Designing a minibinder against the predicted transcriptional regulator YdeE

The target was the predicted transcriptional regulator YdeE from Comamonadaceae.

Target sequence: MTPTRETVGAFTVAGIATRTNNRDERDPAQARLGTLWQRFFAEGIAQQVRPGEPQPRVMGVYSGYASDQDGDFDVLAGVALDGTPVAPGFTQVAVPAGEYLVFRRQGTLPQAVIDTWIDIWHYFQQQQPQQQPPVRRRFAVDFEAYEGPDRVAVYIGVLG

Starting binder sequence: SKLSKAERLRKLEKLVRGFLSFFVPEEYVERALRYVRENEDEEEDEEEDEEEEREKAKKYGFTLKEYRMVRDMVRFFRRMLRLQ

This is the structural model for those sequences.
Amino acid sequence: MTPTRETVGAFTVAGIATRTNNRDERDPAQARLGTLWQRFFAEGIAQQVRPGEPQPRVMGVYSGYASDQDGDFDVLAGVALDGTPVAPGFTQVAVPAGEYLVFRRQGTLPQAVIDTWIDIWHYFQQQQPQQQPPVRRRFAVDFEAYEGPDRVAVYIGVLG
Amino acid sequence: SKLSKAERLRKLEKLVRGFLSFFVPEEYVERALRYVRENEDEEEDEEEDEEEEREKAKKYGFTLKEYRMVRDMVRFFRRMLRLQ
Repeated sequence: MTPTRETVGAFTVAGIATRTNNRDERDPAQARLGTLWQRFFAEGIAQQVRPGEPQPRVMGVYSGYASDQDGDFDVLAGVALDGTPVAPGFTQVAVPAGEYLVFRRQGTLPQAVIDTWIDIWHYFQQQQPQQQPPVRRRFAVDFEAYEGPDRVAVYIGVLG
Repeated sequence: SKLSKAERLRKLEKLVRGFLSFFVPEEYVERALRYVRENEDEEEDEEEDEEEEREKAKKYGFTLKEYRMVRDMVRFFRRMLRLQ
């Protein structure tokens, strides 16, 4: 998969959050992301954060990295804000302005987003000989934008 | 702890409705929910050939691509809820 590079302006996402790591997520007894998203959809979190919004921008936001992809991180299931006040009780995460590599996939969710993350990890691990200099992940904030019931765009913050 | 069959179905319907309502009209959501109710015993790894897929797509008023998306989404949510 070949990503595109995009400059993204700063924005905020609000919703519900958990802290996890990729090792725990591979163990069904320890995984937390399924439960987080189950709550998000079943409890109508998007409508609580943005009441009256007919087309909320649903996002998964990765932040609070303890280290790299192998450490702990926070995940927020939420909706992008446009300055509208948010009811108390929701977590907010600021997505910094900057450069992002964008990996898009069309396919059945959530498998499409899982497959996209696998492609992302391979992309950065392989450091293609044709790329000079290598692109490095920032490990500040990364996010998934759900662009339809079968479309996801994963934005990976990069240096440079 | 295990949920009853009825409780798993109710949770599955809420997940399907909660997810799809962001992207598609209510009529589409209702077709997906009919699929869920009428295919309660479907195994999540069962293969369907293209003829069977086209028949189900037509039955529920979906294009083939829409049917595949709905089927695979439902299979995932069932796996998450351990309904198999």

All structures and binding effects described here were predicted by computation, and none was measured.

1. The first mutant changed the binder's G to L at position 18, in helix 1, and R to L at position 68, in helix 4. It ranked worse than the starting design, which remained the baseline. Neither could be placed reliably on the target, so contacts offered no explanation.

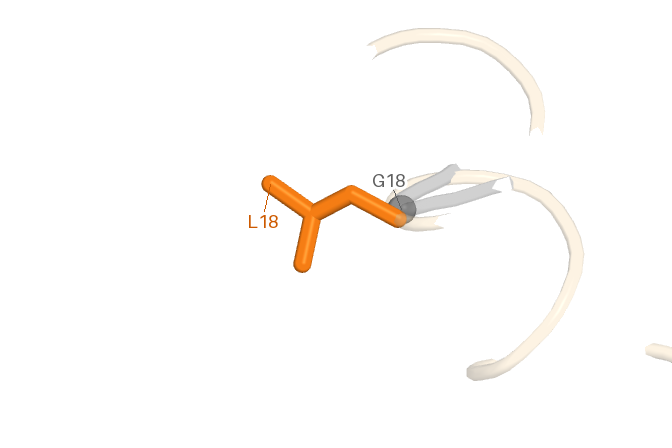
G to L at position 18, with the old binder laid onto the new pose (old side chain gray, new orange); target residues, blue in close-ups, are too distant to appear here. The close-ups each come from a single predicted structure, whose polar contacts are dashed; some don't hold up in repeat predictions, and the text doesn't count them.

2. Two substitutions in helix 4, F to W at position 77 and M to F at position 80, were predicted to boost binding greatly. The binder now adopted a credible pose, with W77 against target W37, Q38 and P110, and F80 against target G34, T35 and Q38. The larger aromatic surfaces probably covered this target helix better, though neither substitution could be credited alone. This mutant became the baseline.

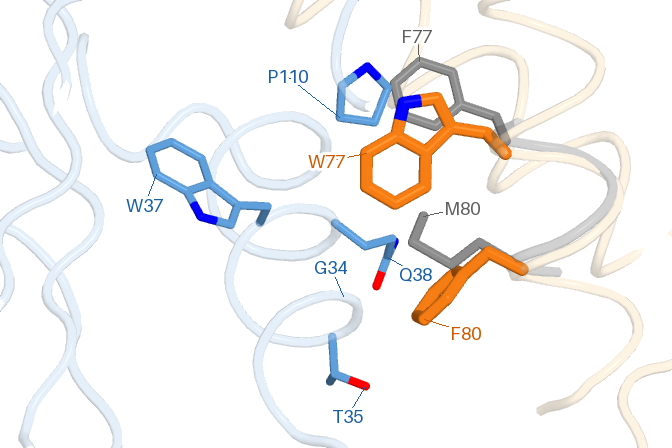
F to W at position 77 and M to F at position 80, with target G34, T35, W37, Q38 and P110.

3. Changing K to R at position 65 and F to Y at position 76, both in helix 4, left the ranking about level. R65 formed a salt bridge with target D150, which the lysine had only grazed. Y76 kept the ring's packing on target P110 and I114 but lost Q111. Neither substitution was carried forward.

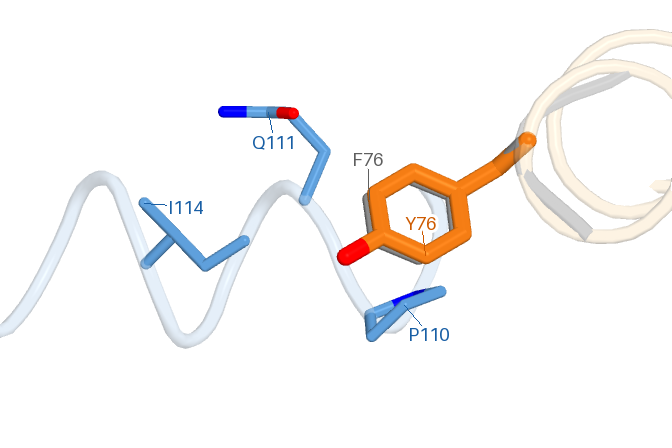
F to Y at position 76, with target P110, Q111 and I114.

4. The mutant with G to I at position 18 and F to S at position 80 ranked far worse. No reliable pose remained. Serine could hardly replace a ring lying across target G34, T35 and Q38, but added bulk at position 18, beside target F41, may also have contributed.

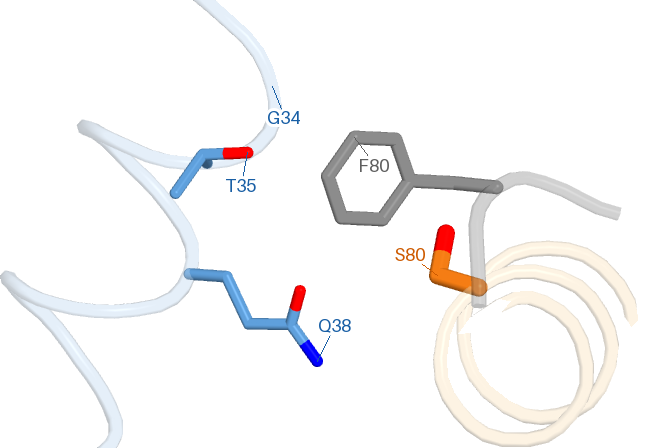
F to S at position 80, with target G34, T35 and Q38.

5. In helix 4, M to F at position 69 with F to S at position 76 was predicted to be severely damaging. F69 met target P149 and D150, as methionine had. S76 only brushed target L109 and P110, while binder D72 lost target T108 and binder W77 lost target W37 and P110. Removing the ring at 76 may have loosened the helix's fit.

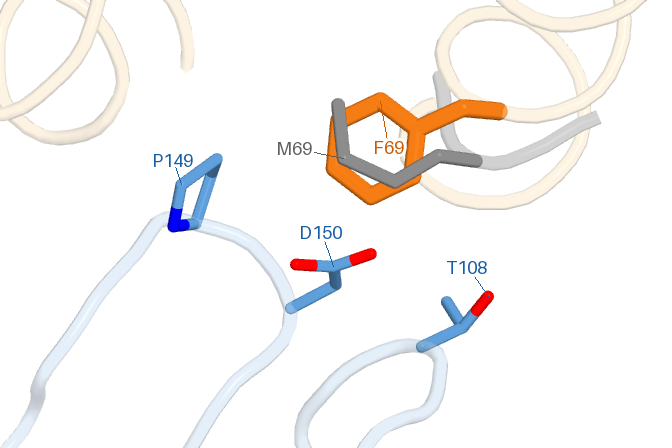
M to F at position 69, with target T108, P149 and D150.

6. Combining F to N at position 23, in helix 1, with M to P at position 69 was expected to reduce affinity sharply. The binder could no longer be placed with confidence. F23 had covered target Y146, G148 and P149, a patch probably ill suited to a small polar amide, and proline may have distorted helix 4.

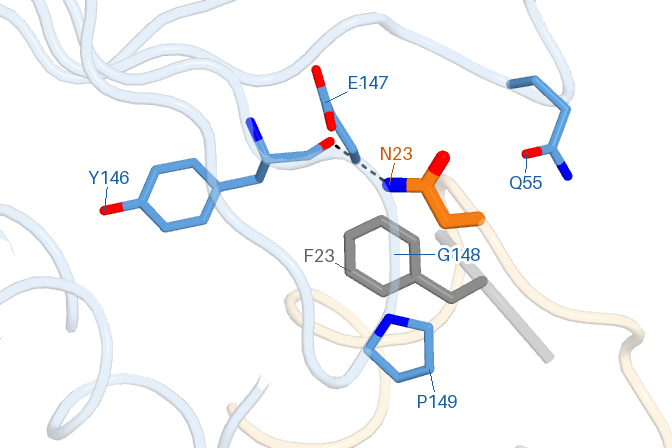
F to N at position 23, with target Y146, G148 and P149.

7. With W to F at position 77 and F to Q at position 80, the design ranked far worse. Its pose became uncertain. A smaller ring against target W37 and a polar chain over target G34 presumably undid the packing gained in mutant 2.

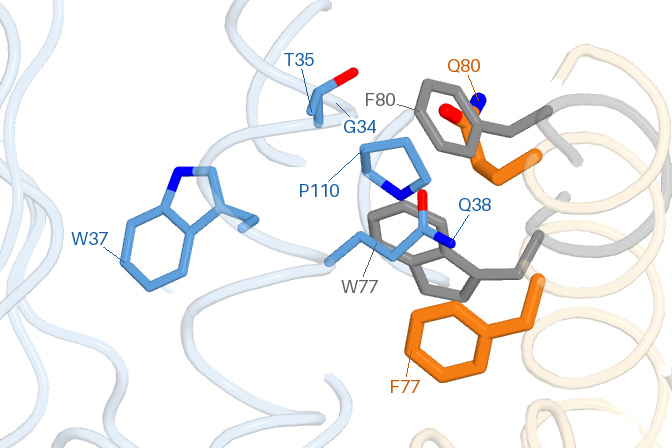
W to F at position 77 and F to Q at position 80, with target G34, T35, W37, Q38 and P110.

8. The substitutions F to L at position 22, M to I at position 73 and L to A at position 83 were predicted to be tolerated, leaving the baseline in place. In helix 1, F22 had touched target F40, F41, A46, P56 and V58, whereas leucine kept only F41 and V58. In helix 4, I73 rested on target T108, W77 gained target F41, and position 83 stayed free of lasting contact.

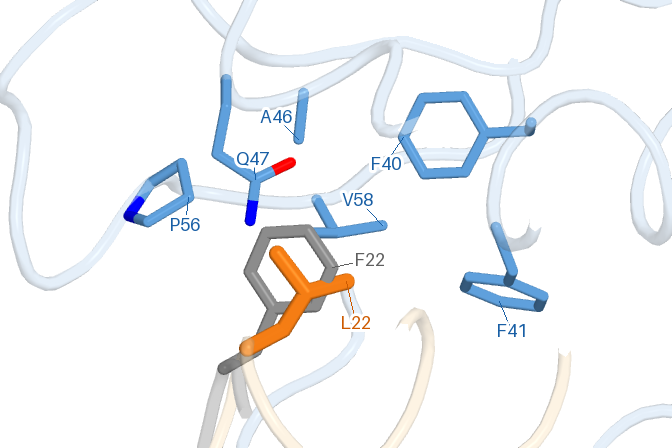
F to L at position 22, with target F40, F41, A46, P56 and V58.

9. A mutant carrying L to A at position 12, F to L at position 22 and K to E at position 58 ranked alongside the baseline and was not kept. Positions 12 and 58 never engaged the target steadily, and L22 retained only target F41. Binder V24 and W77 gained target P149 and F41 respectively, while binder F80 lost target T35. The ring's wider reach at 22 appeared dispensable.

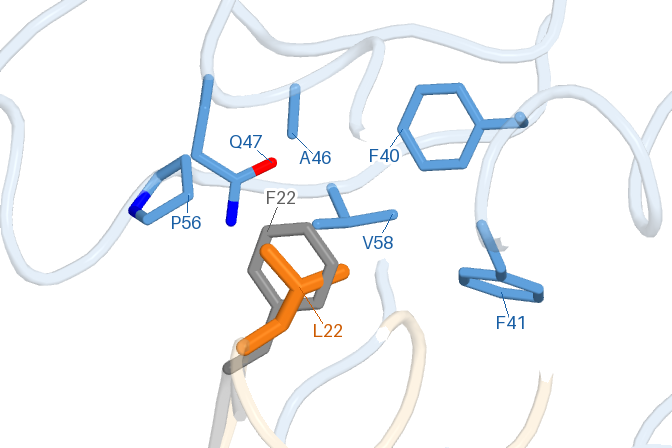
F to L at position 22, beside target F40, F41, A46, P56 and V58.

10. Together, F to Y at position 19, F to L at position 76 and W to F at position 77 were predicted to diminish binding greatly. No dependable pose emerged. F19, in helix 1, had nestled among target F41, L109 and P149, where a hydroxyl might be costly to bury. Both rings beside target P110 changed too, so the cause was not isolated.

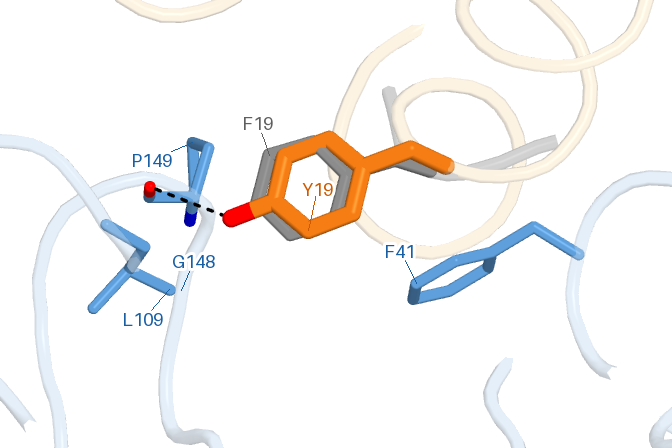
F to Y at position 19, with target F41, L109, G148 and P149.

11. Pairing K to I at position 14, in helix 1, with L to N at position 81, in helix 4, gave a mutant that ranked worse. I14 still lay against target A42, and N81 hydrogen-bonded to target Q38, which leucine had scarcely reached. However, binder W77 lost target W37 and binder F80 lost target T35, perhaps outweighing the new bond.

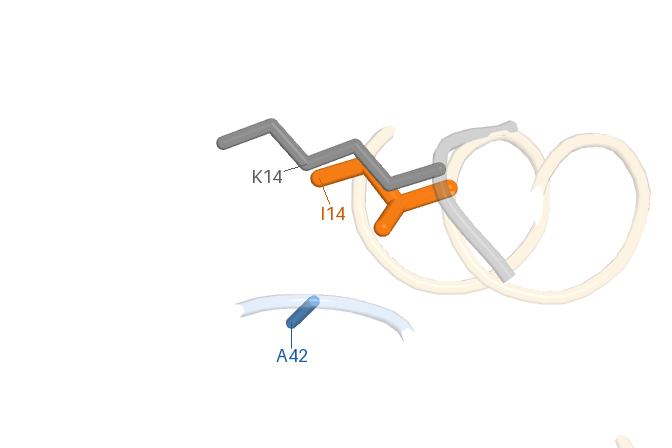
K to I at position 14, with target A42.

12. The combination of F to L at position 22, Y to F at position 28 and A to V at position 32 was expected to leave affinity about unchanged. L22 held target F41 and P56, again suggesting that leucine sufficed. Positions 28 and 32, in helix 2, made no persistent target contact before or after. The baseline stood.

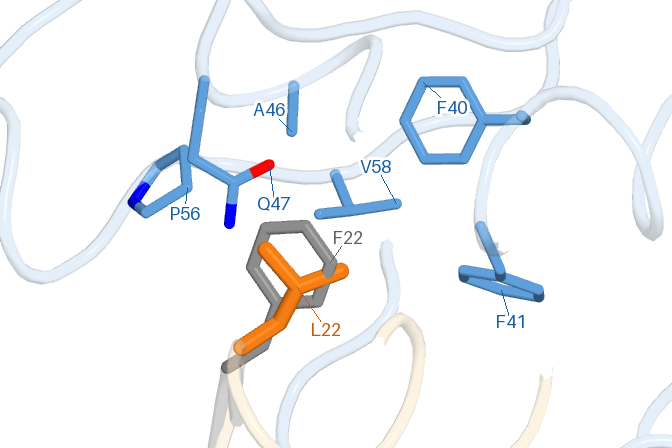
F to L at position 22, shown with target F40, F41, A46, P56 and V58.

13. Changing F to S at position 76, W to F at position 77 and F to Q at position 80 was predicted to be highly damaging. S76 hydrogen-bonded to the backbone of target L109, and binder Q80 and Q84 to target Q38. F77 had no stable contact, and binder K65 approached the like charge of target R151. The hydrogen bonds apparently could not replace the aromatic packing, perhaps because polar groups must shed water to form them.

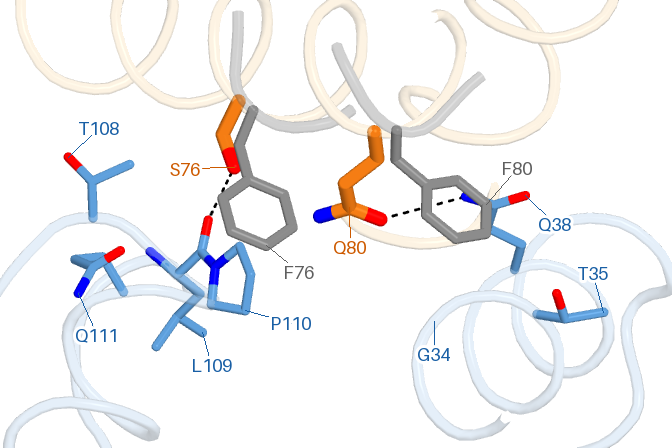
F to S at position 76 and F to Q at position 80, with target G34, T35, Q38, L109 and P110.

14. The mutant with G to N at position 18 and F to Y at position 19 ranked far worse. N18 pressed against target F41 and hydrogen-bonded to its backbone, while Y19 kept its packing and bonded to the backbone of target P149. Binder L81 settled onto target Q38, but binder F76 lost target I114 and binder W77 lost target P110. Accommodating the larger polar residues may have shifted helix 4.

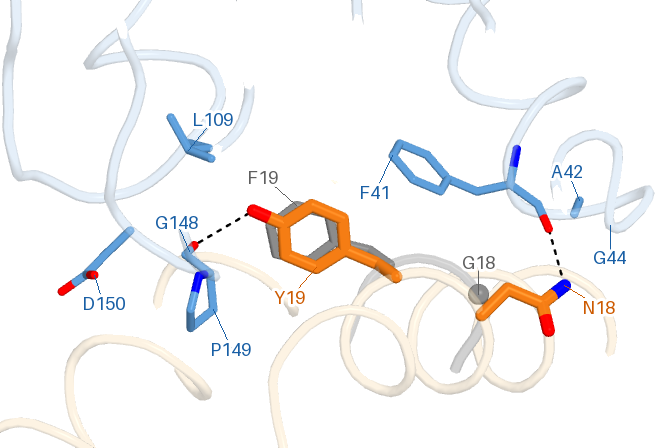
G to N at position 18 and F to Y at position 19, with target F41, A42, L109 and P149.

15. Introducing F to L at position 22, E to S at position 43 and F to Y at position 76 was predicted to be advantageous. L22 contacted target F41 and V58, and Y76 contacted target P110 and I114, both narrower footprints than before. Position 43, in a loop, had no steady target partner in either form. The contacts did not explain the gain, and all three substitutions entered the baseline together.

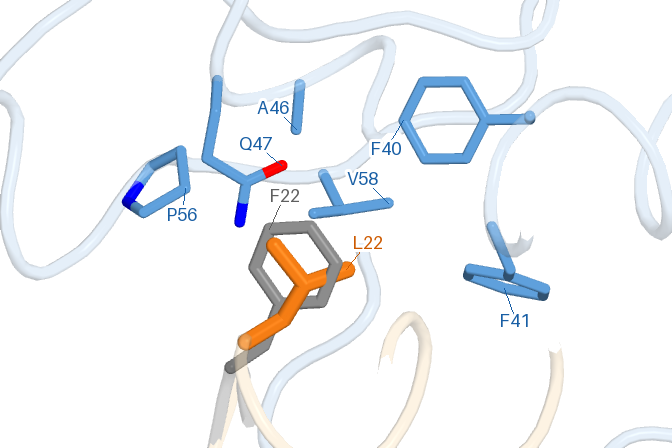
F to L at position 22, alongside target F40, F41, A46, P56 and V58.

16. In helix 4, D to E at position 72 with Y to F at position 76 was predicted to be tolerated, without displacing the baseline. Position 72 stayed on target T108, and position 76 on target P110 and I114, suggesting that the tyrosine hydroxyl mattered little. Binder M69 gained target D150 and binder W77 gained target F41, with no evident benefit.

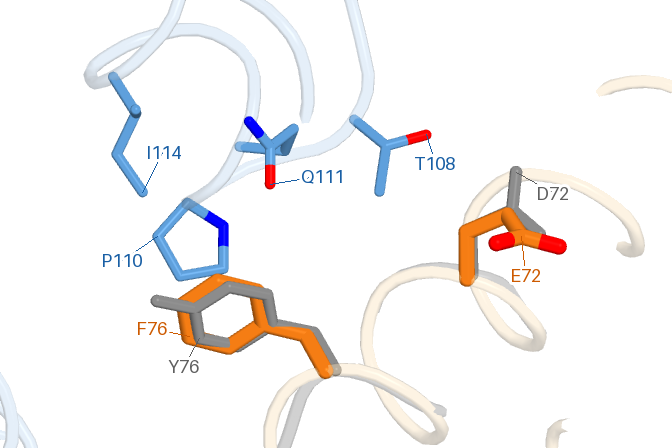
D to E at position 72 and Y to F at position 76, with target T108, P110, Q111 and I114.

17. The substitutions G to L at position 18 and D to I at position 72 were expected to reduce affinity greatly. I72 still met target T108. Where glycine had skimmed target F41, L18 reached target G44 and made a backbone hydrogen bond to target Q47. Binder K14 lost target A42, binder L15 moved from target Q38 and F41 to A42, and binder L22 and F23 gained target P56 and V58 respectively. This pattern suggested that helix 1 had been displaced.

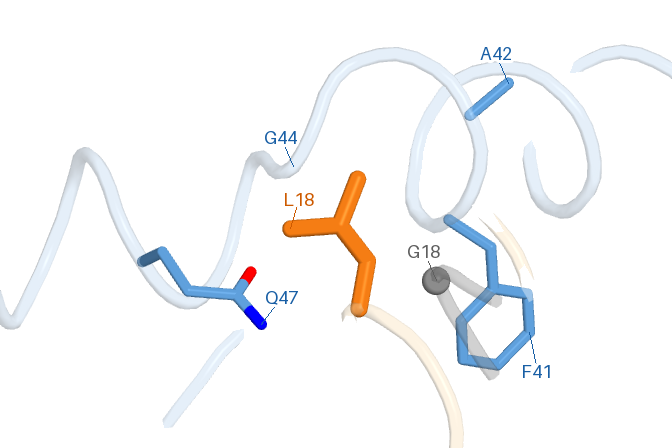
G to L at position 18, with target F41, A42, G44 and Q47.

The best design overall was mutant 15, which ranked far better than the start and had a confidently predicted interface. It carried W77 and F80 from mutant 2, together with L22, S43 and Y76.

Final binder sequence: SKLSKAERLRKLEKLVRGFLSLFVPEEYVERALRYVRENEDESEDEEEDEEEEREKAKKYGFTLKEYRMVRDMVRYWRRFLRLQ

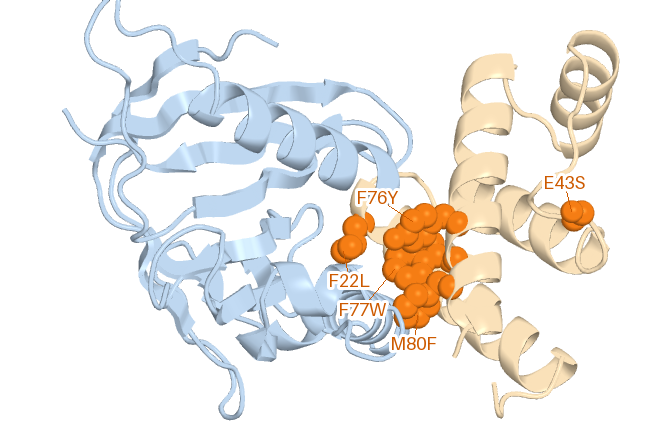
The whole final complex, with the target pale blue, the binder pale orange and the side chains that differ from the start as orange spheres.

Against this target, the predictions favored a largely nonpolar face built from binder helices 1 and 4. In helix 4 they favored aromatic side chains: F or Y at 76 against target P110 and I114, W at 77 against target W37, Q38 and P110, and F at 80 over target G34 and Q38. Nearby, binder M69 met target P149, and either D or E at 72 suited target T108. In helix 1, the favored design placed F19 among target F41, L109 and P149, and F23 on target Y146, G148 and P149. Either L or F served at 22, beside target F41, while binder K14 rested on target A42 and binder L15 on target Q38 and F41.

The predictions disfavored mutants with small or polar nonaromatic residues at 23, 76 or 80, a smaller ring at 77, tyrosine at 19, proline at 69, or a larger residue in place of G18. These substitutions always came with others, so their individual costs remained inferences. Overall, preserving the aromatic packing was favored over adding hydrogen bonds at its expense.